Fitting a nanobody to a DUF6455 domain protein from Shimia

The nanobody covers a mostly helical surface on its target, a DUF6455 domain-containing protein from Shimia. This patch mixes hydrophobic and charged side chains and takes in the chain's N-terminal tail. All structures and binding outcomes here are computed, and none has been measured.

Target: MPDIAKMKRHASLVDTAAARLGIDLEEQALSGALRFDEISDAVLKCMSCTNPDDCAHWLSRNEPVAESPPVYCRNKSLMRRLKEVPA

Starting nanobody: EVQLQASGGGLVQAGGSLRLSCAASGSGFIILSMAWYRQSPGKERELVAKSVIDLKFYADSVKGRFTISNDAAKNTVDLQMNSLKPEDTAVYYCNAAYLEKDGGYEIKPGVWGQGTQVTVSS

Structure prediction before any mutation:
């Protein structure tokens, strides 16, 4: 049975985490810097995260743009790549 | 194996609306993304709108006029097209990427449905 709710939660976490790092996923995808299959892959990797509640808590804080994701983030290589690529 | 059925095309006057629907059928799959592309004569196929899980992406030419919506329980994606212009005339194709349940969660390359003609008269 597909776990649609979990997939939606982790899509939101990926999008929000990217935004917290200063990354606009839509802009990156439409410009061609990010493939759409990389977005779905990132969501699937995020679904295997053992710390989703800590990530959600980190994202709920009203803090400035962060330089890096939490150390446990399964998508830190992707996020670093996207931070390094100007629009 | 996933198969896609597109429907809802037709002839409409400029300023009008149409709603396209794409349904995925088969067994043993989870849809990851569904998208609408269009192709007019003499031009390359271009992305119109895409839903990756529930993240929505729109081409600049359709933002504010088109809305993609998906129903994961029914494995469908719809494209509501409002304020249609003659330049929206094209064959519209749906596309989906999916996981097969067997052998882990390997993402399969996208599959394409047959096109549906949208014609917007002035």
């Amino acid at each position: 049975m597909p776990d649609i709710a979990k997939m939606k939660r982790h899509a939101s976490l990926v999008d929000t985490a990217a935004a917290r790092l200063g990354i606009d996923l839509e802009e990156q995808a439409l410009s061609g810097a990010l493939r759409f299959d990389e977005i779905s892959d990132a969501v699937l990797k995020c679904m295997s995260c053992t710390n989703p509640d800590d990530c959600a808590h980190w994202l709920s804080r009203n803090e400035p743009v962060a330089e890096s994701p939490p150390v446990y983030c399964r998508n830190k290589s992707l996020m670093r790549r996207l931070k390094e690529v100007p629009a | 194996e996933v198969q896609l059925q597109a429907s809802g095309g037709g002839l409409v006057q400029a300023g009008g609306s149409l709603r396209l629907s794409c349904a995925a059928s088969g067994s043993g799959f989870i849809i990851l993304s569904m998208a609408w592309y269009r192709q007019s004569p003499g031009k390359e196929r271009e992305l119109v709108a895409k839903s990756v899980i529930d993240l929505k992406f729109y081409a600049d030419s359709v933002k504010g006029r088109f809305t993609i919506s998906n129903d994961a329980a029914k494995n469908t994606v719809d494209l509501q097209m409002n304020s249609l212009k003659p330049e929206d005339t094209a064959v519209y194709y749906c596309n989906a990427a999916y996981l097969e349940k067997d052998g882990g969660y390997e993402i399969k390359p996208g599959v394409w449905g047959q096109g549906t003609q949208v014609t917007v008269s002035s």

Numbering is sequential along each chain, without an antibody scheme. Every change is in the nanobody, and each variant is compared with the parent sequence, the best design up to that point.

What does Tyr58Ser/Leu99Met do? It is predicted to be beneficial and becomes the parent sequence. In CDR2, Tyr58 only grazed target Glu26 and Leu30, whereas Ser58 hydrogen-bonds to Glu26 through its backbone, which needs no particular side chain. In CDR3, flexible Met99 rests on target Pro2 where leucine met Leu44. Either change could supply the gain.

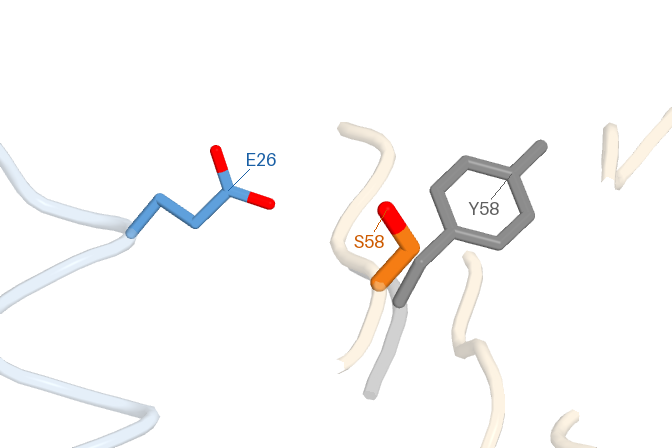
Tyr58Ser beside target Glu26, with the old side chain gray, the new one orange and target residues blue. Dashes in these pictures mark polar contacts in a single prediction; the text goes by what most predictions agree on, which may be fewer bonds.

How does Phe57Pro/Ile107Val fare? Predicted binding is sharply reduced, and no reliable complex emerges. Phe57 in CDR2 lay against target Glu26, Ala29, Phe36 and Ile39, and Ile107 in CDR3 against Leu44. Proline removes a broad ring and constrains the backbone, while valine shortens the reach, so both may weaken packing.

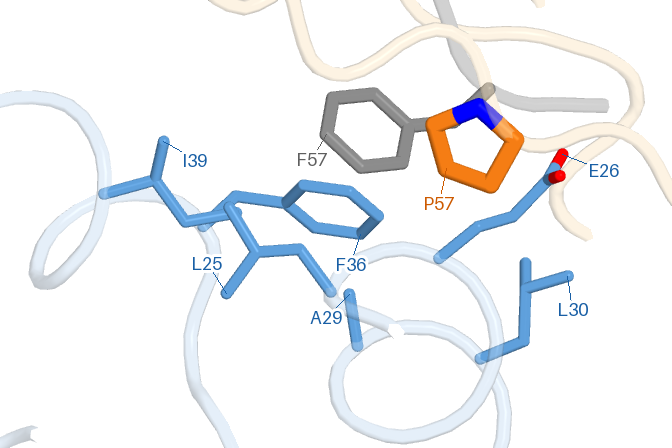
Phe57Pro overlaid on the parent's pose, near target Glu26, Ala29, Phe36 and Ile39.

What about Ile30Leu/Asp54Leu? The pair is predicted to be strongly deleterious, leaving the pose uncertain. Ile30 in CDR1 touched target Pro2, and Asp54 in CDR2 touched Lys8. Leucine alters the branching at the first site and puts a bulkier, uncharged group beside the lysine at the second.

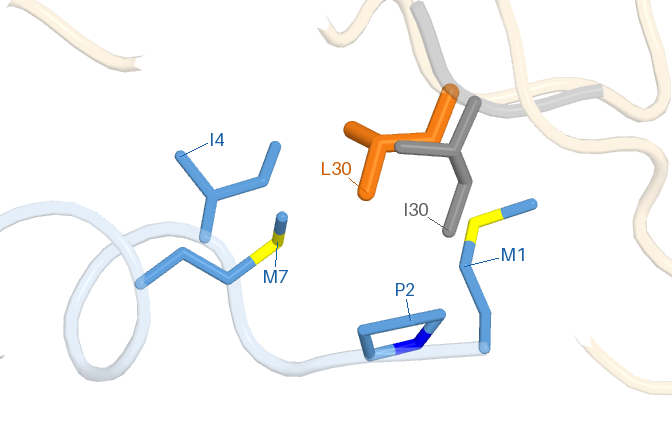
Ile30Leu near target Met1, Pro2, Ile4 and Met7.

Where does Phe57Ile/Lys101Tyr lead? Predicted binding is greatly reduced, with no dependable placement. Isoleucine is hydrophobic but may not cover target Phe36 and Ile39 as a flat ring does. Lys101 in CDR3 also gives up the flexible chain that lay against target Met1, so the cause is unresolved.

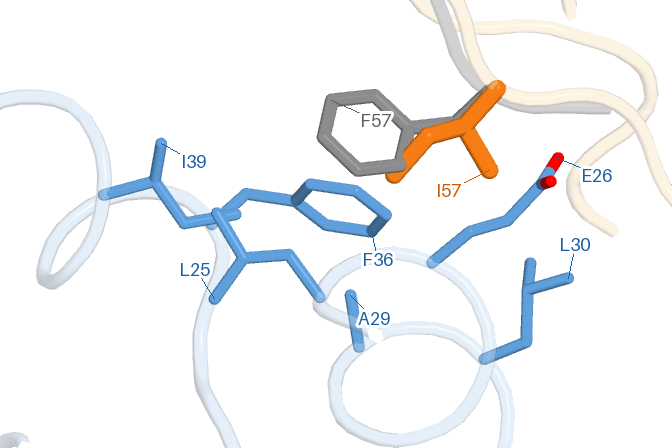
Phe57Ile superimposed on the parent's pose, with target Ala29, Phe36 and Ile39.

And Asp54Ser/Phe57Trp? This variant is predicted to be highly deleterious and has no settled pose. Serine removes the negative charge beside target Lys8. Tryptophan keeps position 57 aromatic, but its double ring may be too large for the space by target Ala29, Phe36 and Ile39.

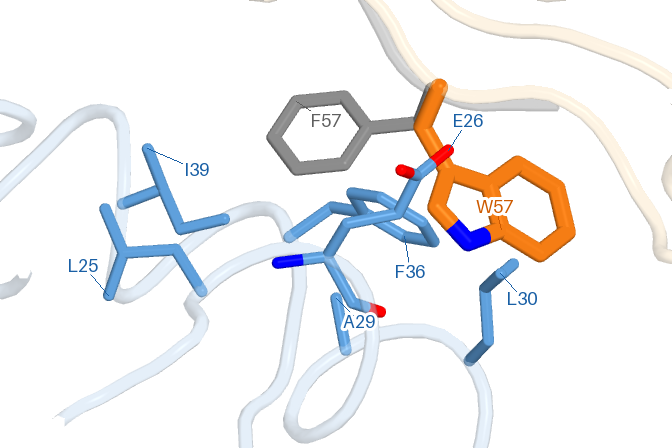
Phe57Trp laid onto the parent's pose, among target Glu26, Ala29, Phe36 and Ile39.

What follows from Val52Ile/Asp54Tyr? Predicted binding is much reduced. In CDR2, Ile52 keeps valine's contacts with target Phe36, Ile39 and Ser40, and Tyr54 reaches target Ile4 as well as Lys8. The contacts do not explain the loss, and touching more of the target is evidently no guarantee of a gain.

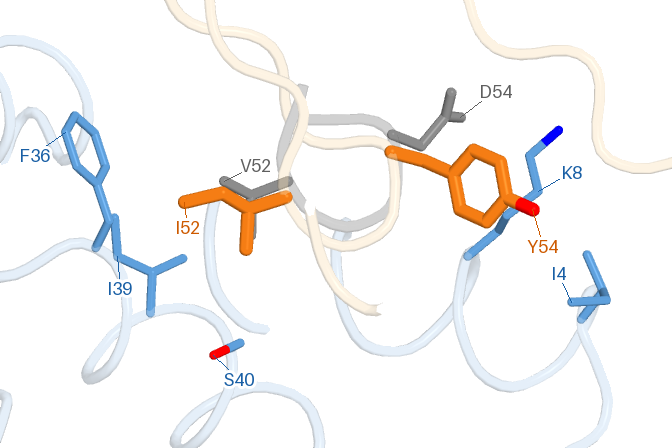
Val52Ile/Asp54Tyr with target Ile4, Lys8, Phe36, Ile39 and Ser40.

How does Lys50Glu/Phe57Glu compare? It is predicted to be severely deleterious, and the nanobody cannot be placed with confidence. Both original CDR2 side chains lay on target Phe36. Two carboxylates probably suit that hydrophobic spot poorly, and target Glu26 may repel them.

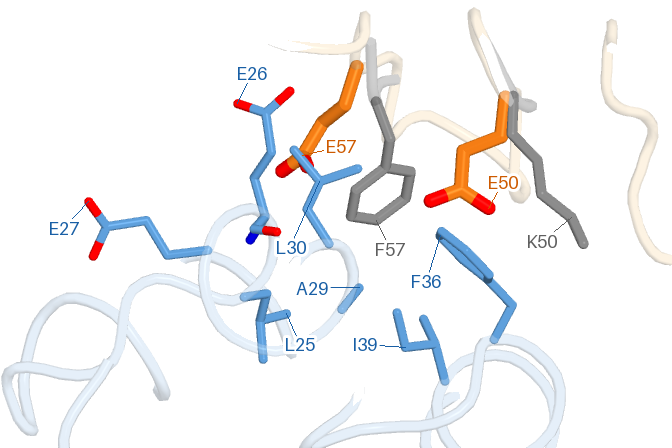
Lys50Glu/Phe57Glu overlaid on the parent's pose, near target Glu26, Phe36 and Ile39.

What happens with Val52Ile/Asp54Ser? Predicted binding is improved, and both changes are carried forward. Ile52 covers target Phe36 and Ile39 but leaves Ser40, while Ser54 only brushes target Lys8 and Ala11. Nanobody Ile30, Ile53 and Met99 gain contact with target Ile4, Lys8 and Met7, respectively.

This variant differs from Val52Ile/Asp54Tyr only at position 54, so serine is favored over tyrosine there, perhaps because it lets its neighbors settle closer. It also makes tryptophan the likelier problem in Asp54Ser/Phe57Trp.

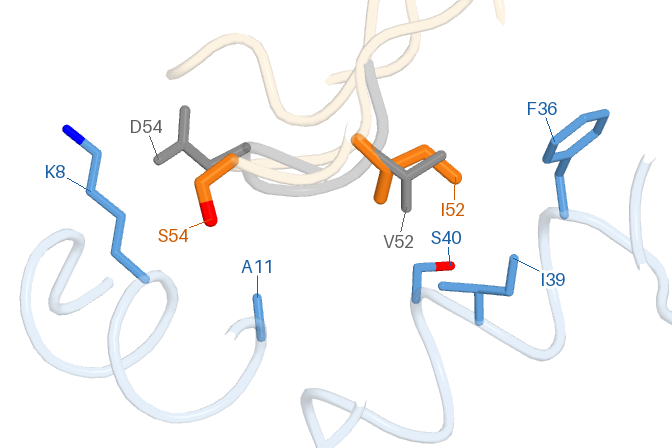
Val52Ile/Asp54Ser with target Lys8, Ala11, Phe36, Ile39 and Ser40.

What is the effect of Ala59Met/Tyr105Phe? It is predicted to be strongly deleterious. Tyr105 in CDR3 lay against target Pro2, Met7, Leu44 and Met47 and hydrogen-bonded to the Asp3 backbone. Phenylalanine retains only Leu44, which nanobody Met99 loses. The missing hydroxyl may have anchored the ring, although Met59 in CDR2, now pressing on target Leu30, could also contribute.

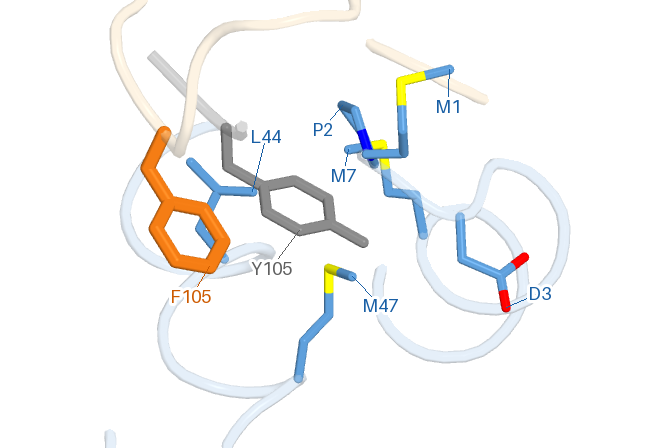
Tyr105Phe near target Pro2, Asp3, Met7, Leu44 and Met47.

What comes of Ser54Tyr/Tyr105Val? Predicted binding is steeply reduced, without a trustworthy pose. Valine lacks both the reach and the hydroxyl to span target Asp3 and Met47. Tyrosine, already unfavorable at position 54, brings bulk back beside target Lys8, so both changes are suspect.

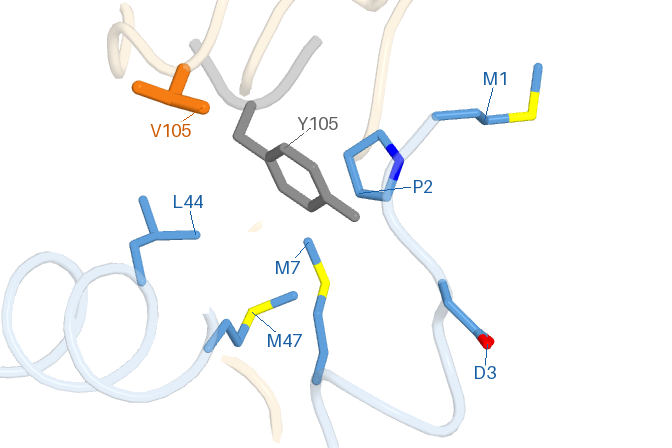
Tyr105Val near target Asp3, Met7, Leu44 and Met47.

And Ser54Leu/Leu55Ile? The pair is predicted to be highly deleterious, and the modelled placement is unreliable. Leu55 in CDR2 rested on target Ala11 and Asp15. Isoleucine branches closer to the backbone and may fit that helix less well, while Leu54 may crowd the loop beside target Lys8.

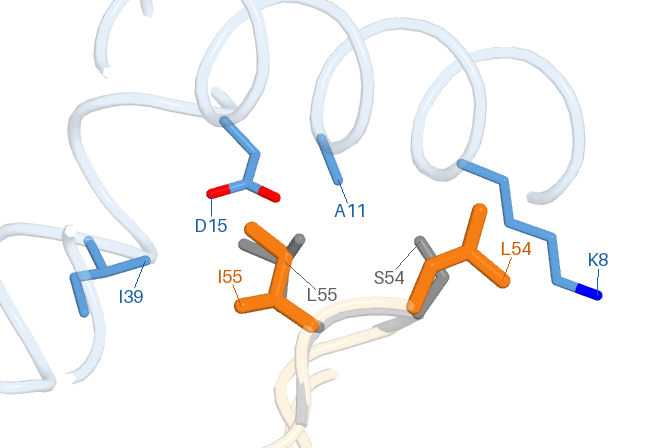
Ser54Leu/Leu55Ile with target Lys8, Ala11 and Asp15.

How does Leu55Glu/Tyr105Asp turn out? Predicted binding is drastically reduced, with no convincing complex. Glu55 would put a negative charge near target Asp15. Asp105 would offer a short, charged group to target Met7, Leu44 and Met47. Repulsion and lost hydrophobic cover are both plausible causes.

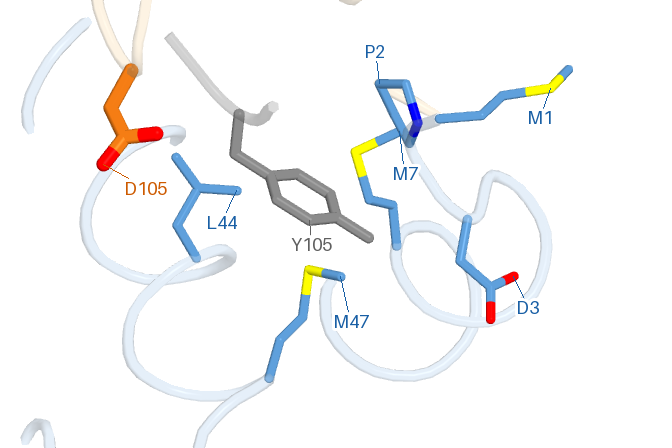
Tyr105Asp superimposed on the parent's pose, near target Asp3, Met7, Leu44 and Met47.

What does Ser54Gln/Tyr105Leu bring? It is predicted to be strongly deleterious. Gln54 leans on target Lys8 and hydrogen-bonds to its backbone. Leu105, however, merely skims target Leu44, which nanobody Met99 again loses. The new bond apparently cannot offset the loss of tyrosine's network, and glutamine may carry its own cost.

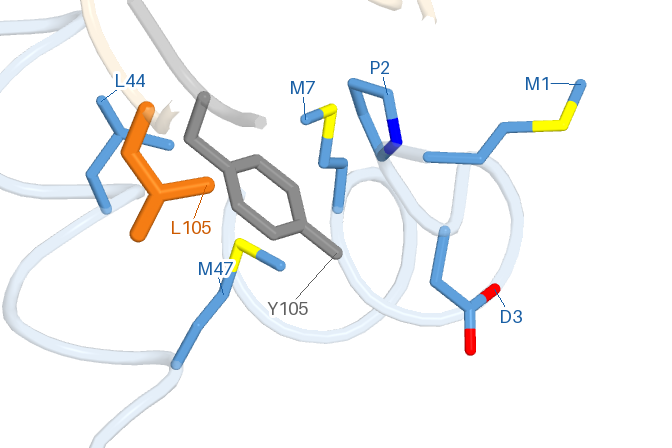
Tyr105Leu with target Pro2, Asp3, Met7, Leu44 and Met47.

What about Leu32Trp/Ala97Glu? Predicted binding is improved, making this the parent sequence. Leu32 in CDR1 scarcely reached target Met7 and Ser40. Trp32 sits against both, extends to Val43 and Leu44, and hydrogen-bonds to Ser40. Nanobody Ile53 and Met99 give up target Val43 and Leu44, respectively.

In CDR3, Glu97 just brushes target Ser40, where alanine had no steady contact. The large indole ring filling spare room is the likelier source of the gain, though neither change is tested alone.

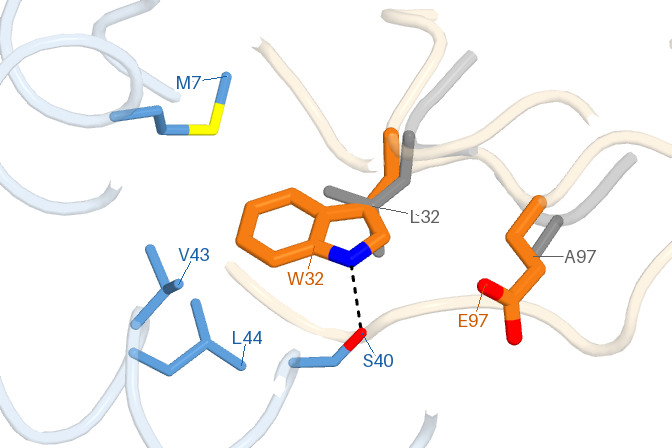
Leu32Trp/Ala97Glu with target Met7, Ser40, Val43 and Leu44.

Where does Ile52Val/Ser58Tyr lead? It is predicted to be roughly neutral, and the parent sequence stays. Val52 only grazes target Phe36 and Ser40, where isoleucine covered Phe36 and Ile39, but nanobody Phe57 gains target Leu25. Tyr58 keeps the backbone bond to target Glu26, so that bond does not require serine.

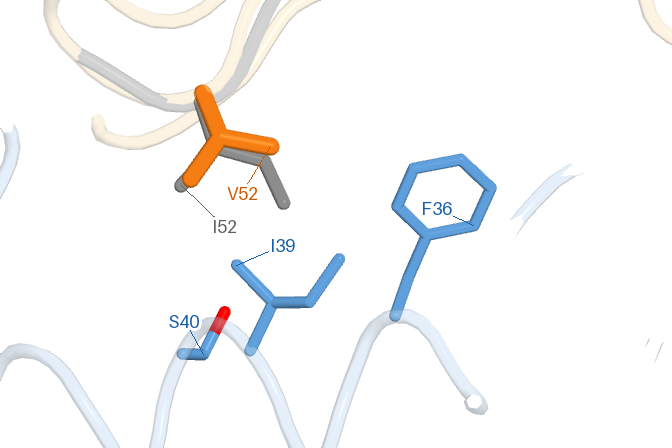
Ile52Val near target Phe36, Ile39 and Ser40.

How does Ile52Lys/Ser58Gly fare? Predicted binding is greatly reduced, and no clear pose remains. Lysine brings a charge to the hydrophobic spot on target Phe36 and Ile39. Glycine could still bond to target Glu26 through its backbone, but may loosen that stretch of the nanobody.

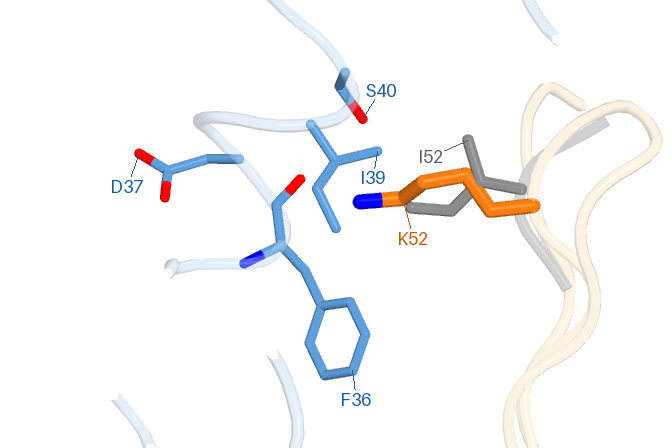
Ile52Lys laid onto the parent's pose, near target Phe36, Asp37, Ile39 and Ser40.

What happens with Lys50Ile/Ser58Tyr? The pair is predicted to be deleterious. Ile50 still touches target Phe36, and Tyr58 holds the backbone bond to Glu26, while nanobody Phe57 trades target Ala29 for Leu25. Since Tyr58 appeared in a neutral pair, losing lysine's length or charge is the likelier cause, though the contacts leave this open.

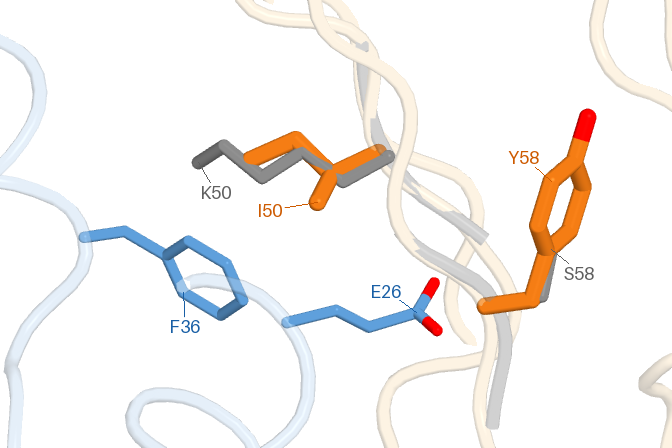
Lys50Ile/Ser58Tyr with target Glu26 and Phe36.

And Ile52Leu/Met99Gly? Predicted binding is reduced. Leu52 preserves the contacts with target Phe36 and Ile39, but Gly99 has no side chain to replace methionine on target Pro2 and Met7. Target Val43 also passes from nanobody Trp32 to Ile53. The lost methionine packing seems the more probable explanation.

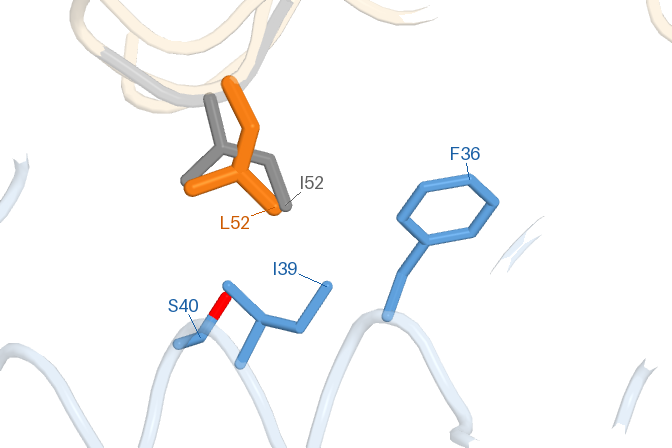
Ile52Leu near target Phe36, Ile39 and Ser40.

The best design overall carries Leu32Trp/Val52Ile/Asp54Ser/Tyr58Ser/Ala97Glu/Leu99Met. Its predicted binding is greatly improved over the start, and its interface is modelled with confidence.

Final nanobody: EVQLQASGGGLVQAGGSLRLSCAASGSGFIIWSMAWYRQSPGKERELVAKSIISLKFSADSVKGRFTISNDAAKNTVDLQMNSLKPEDTAVYYCNAEYMEKDGGYEIKPGVWGQGTQVTVSS

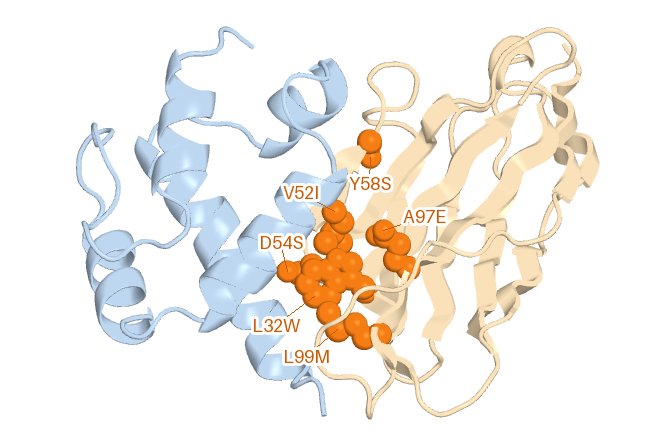
The final complex, with the target pale blue, the nanobody pale orange and side chains that differ from the start as orange spheres.

Because changes came in pairs, the preferences at single positions are largely inferred. The predictions favor covering two hydrophobic areas of this target. Around target Phe36 and Ile39, they favor phenylalanine at nanobody position 57 and a medium aliphatic residue at 52, supported by Leu47 and Lys50. At the edge of that area, target Glu26 takes a backbone hydrogen bond from nanobody position 58 and a salt bridge from framework Lys63.

Around target Pro2, Met7 and Leu44, the predictions favor nanobody Trp32, Met99 and Tyr105, with the two rings also hydrogen-bonding to target Ser40 and the Asp3 backbone, respectively. Nanobody Ile30, Ile53, Leu55 and Ile107 extend the hydrophobic cover, and position 54 does best with a small polar residue. The predictions disfavor replacing Phe57 or Tyr105, adding bulk at 54, stripping the side chain from 99, and introducing charges at 52, 55, 57 or 105.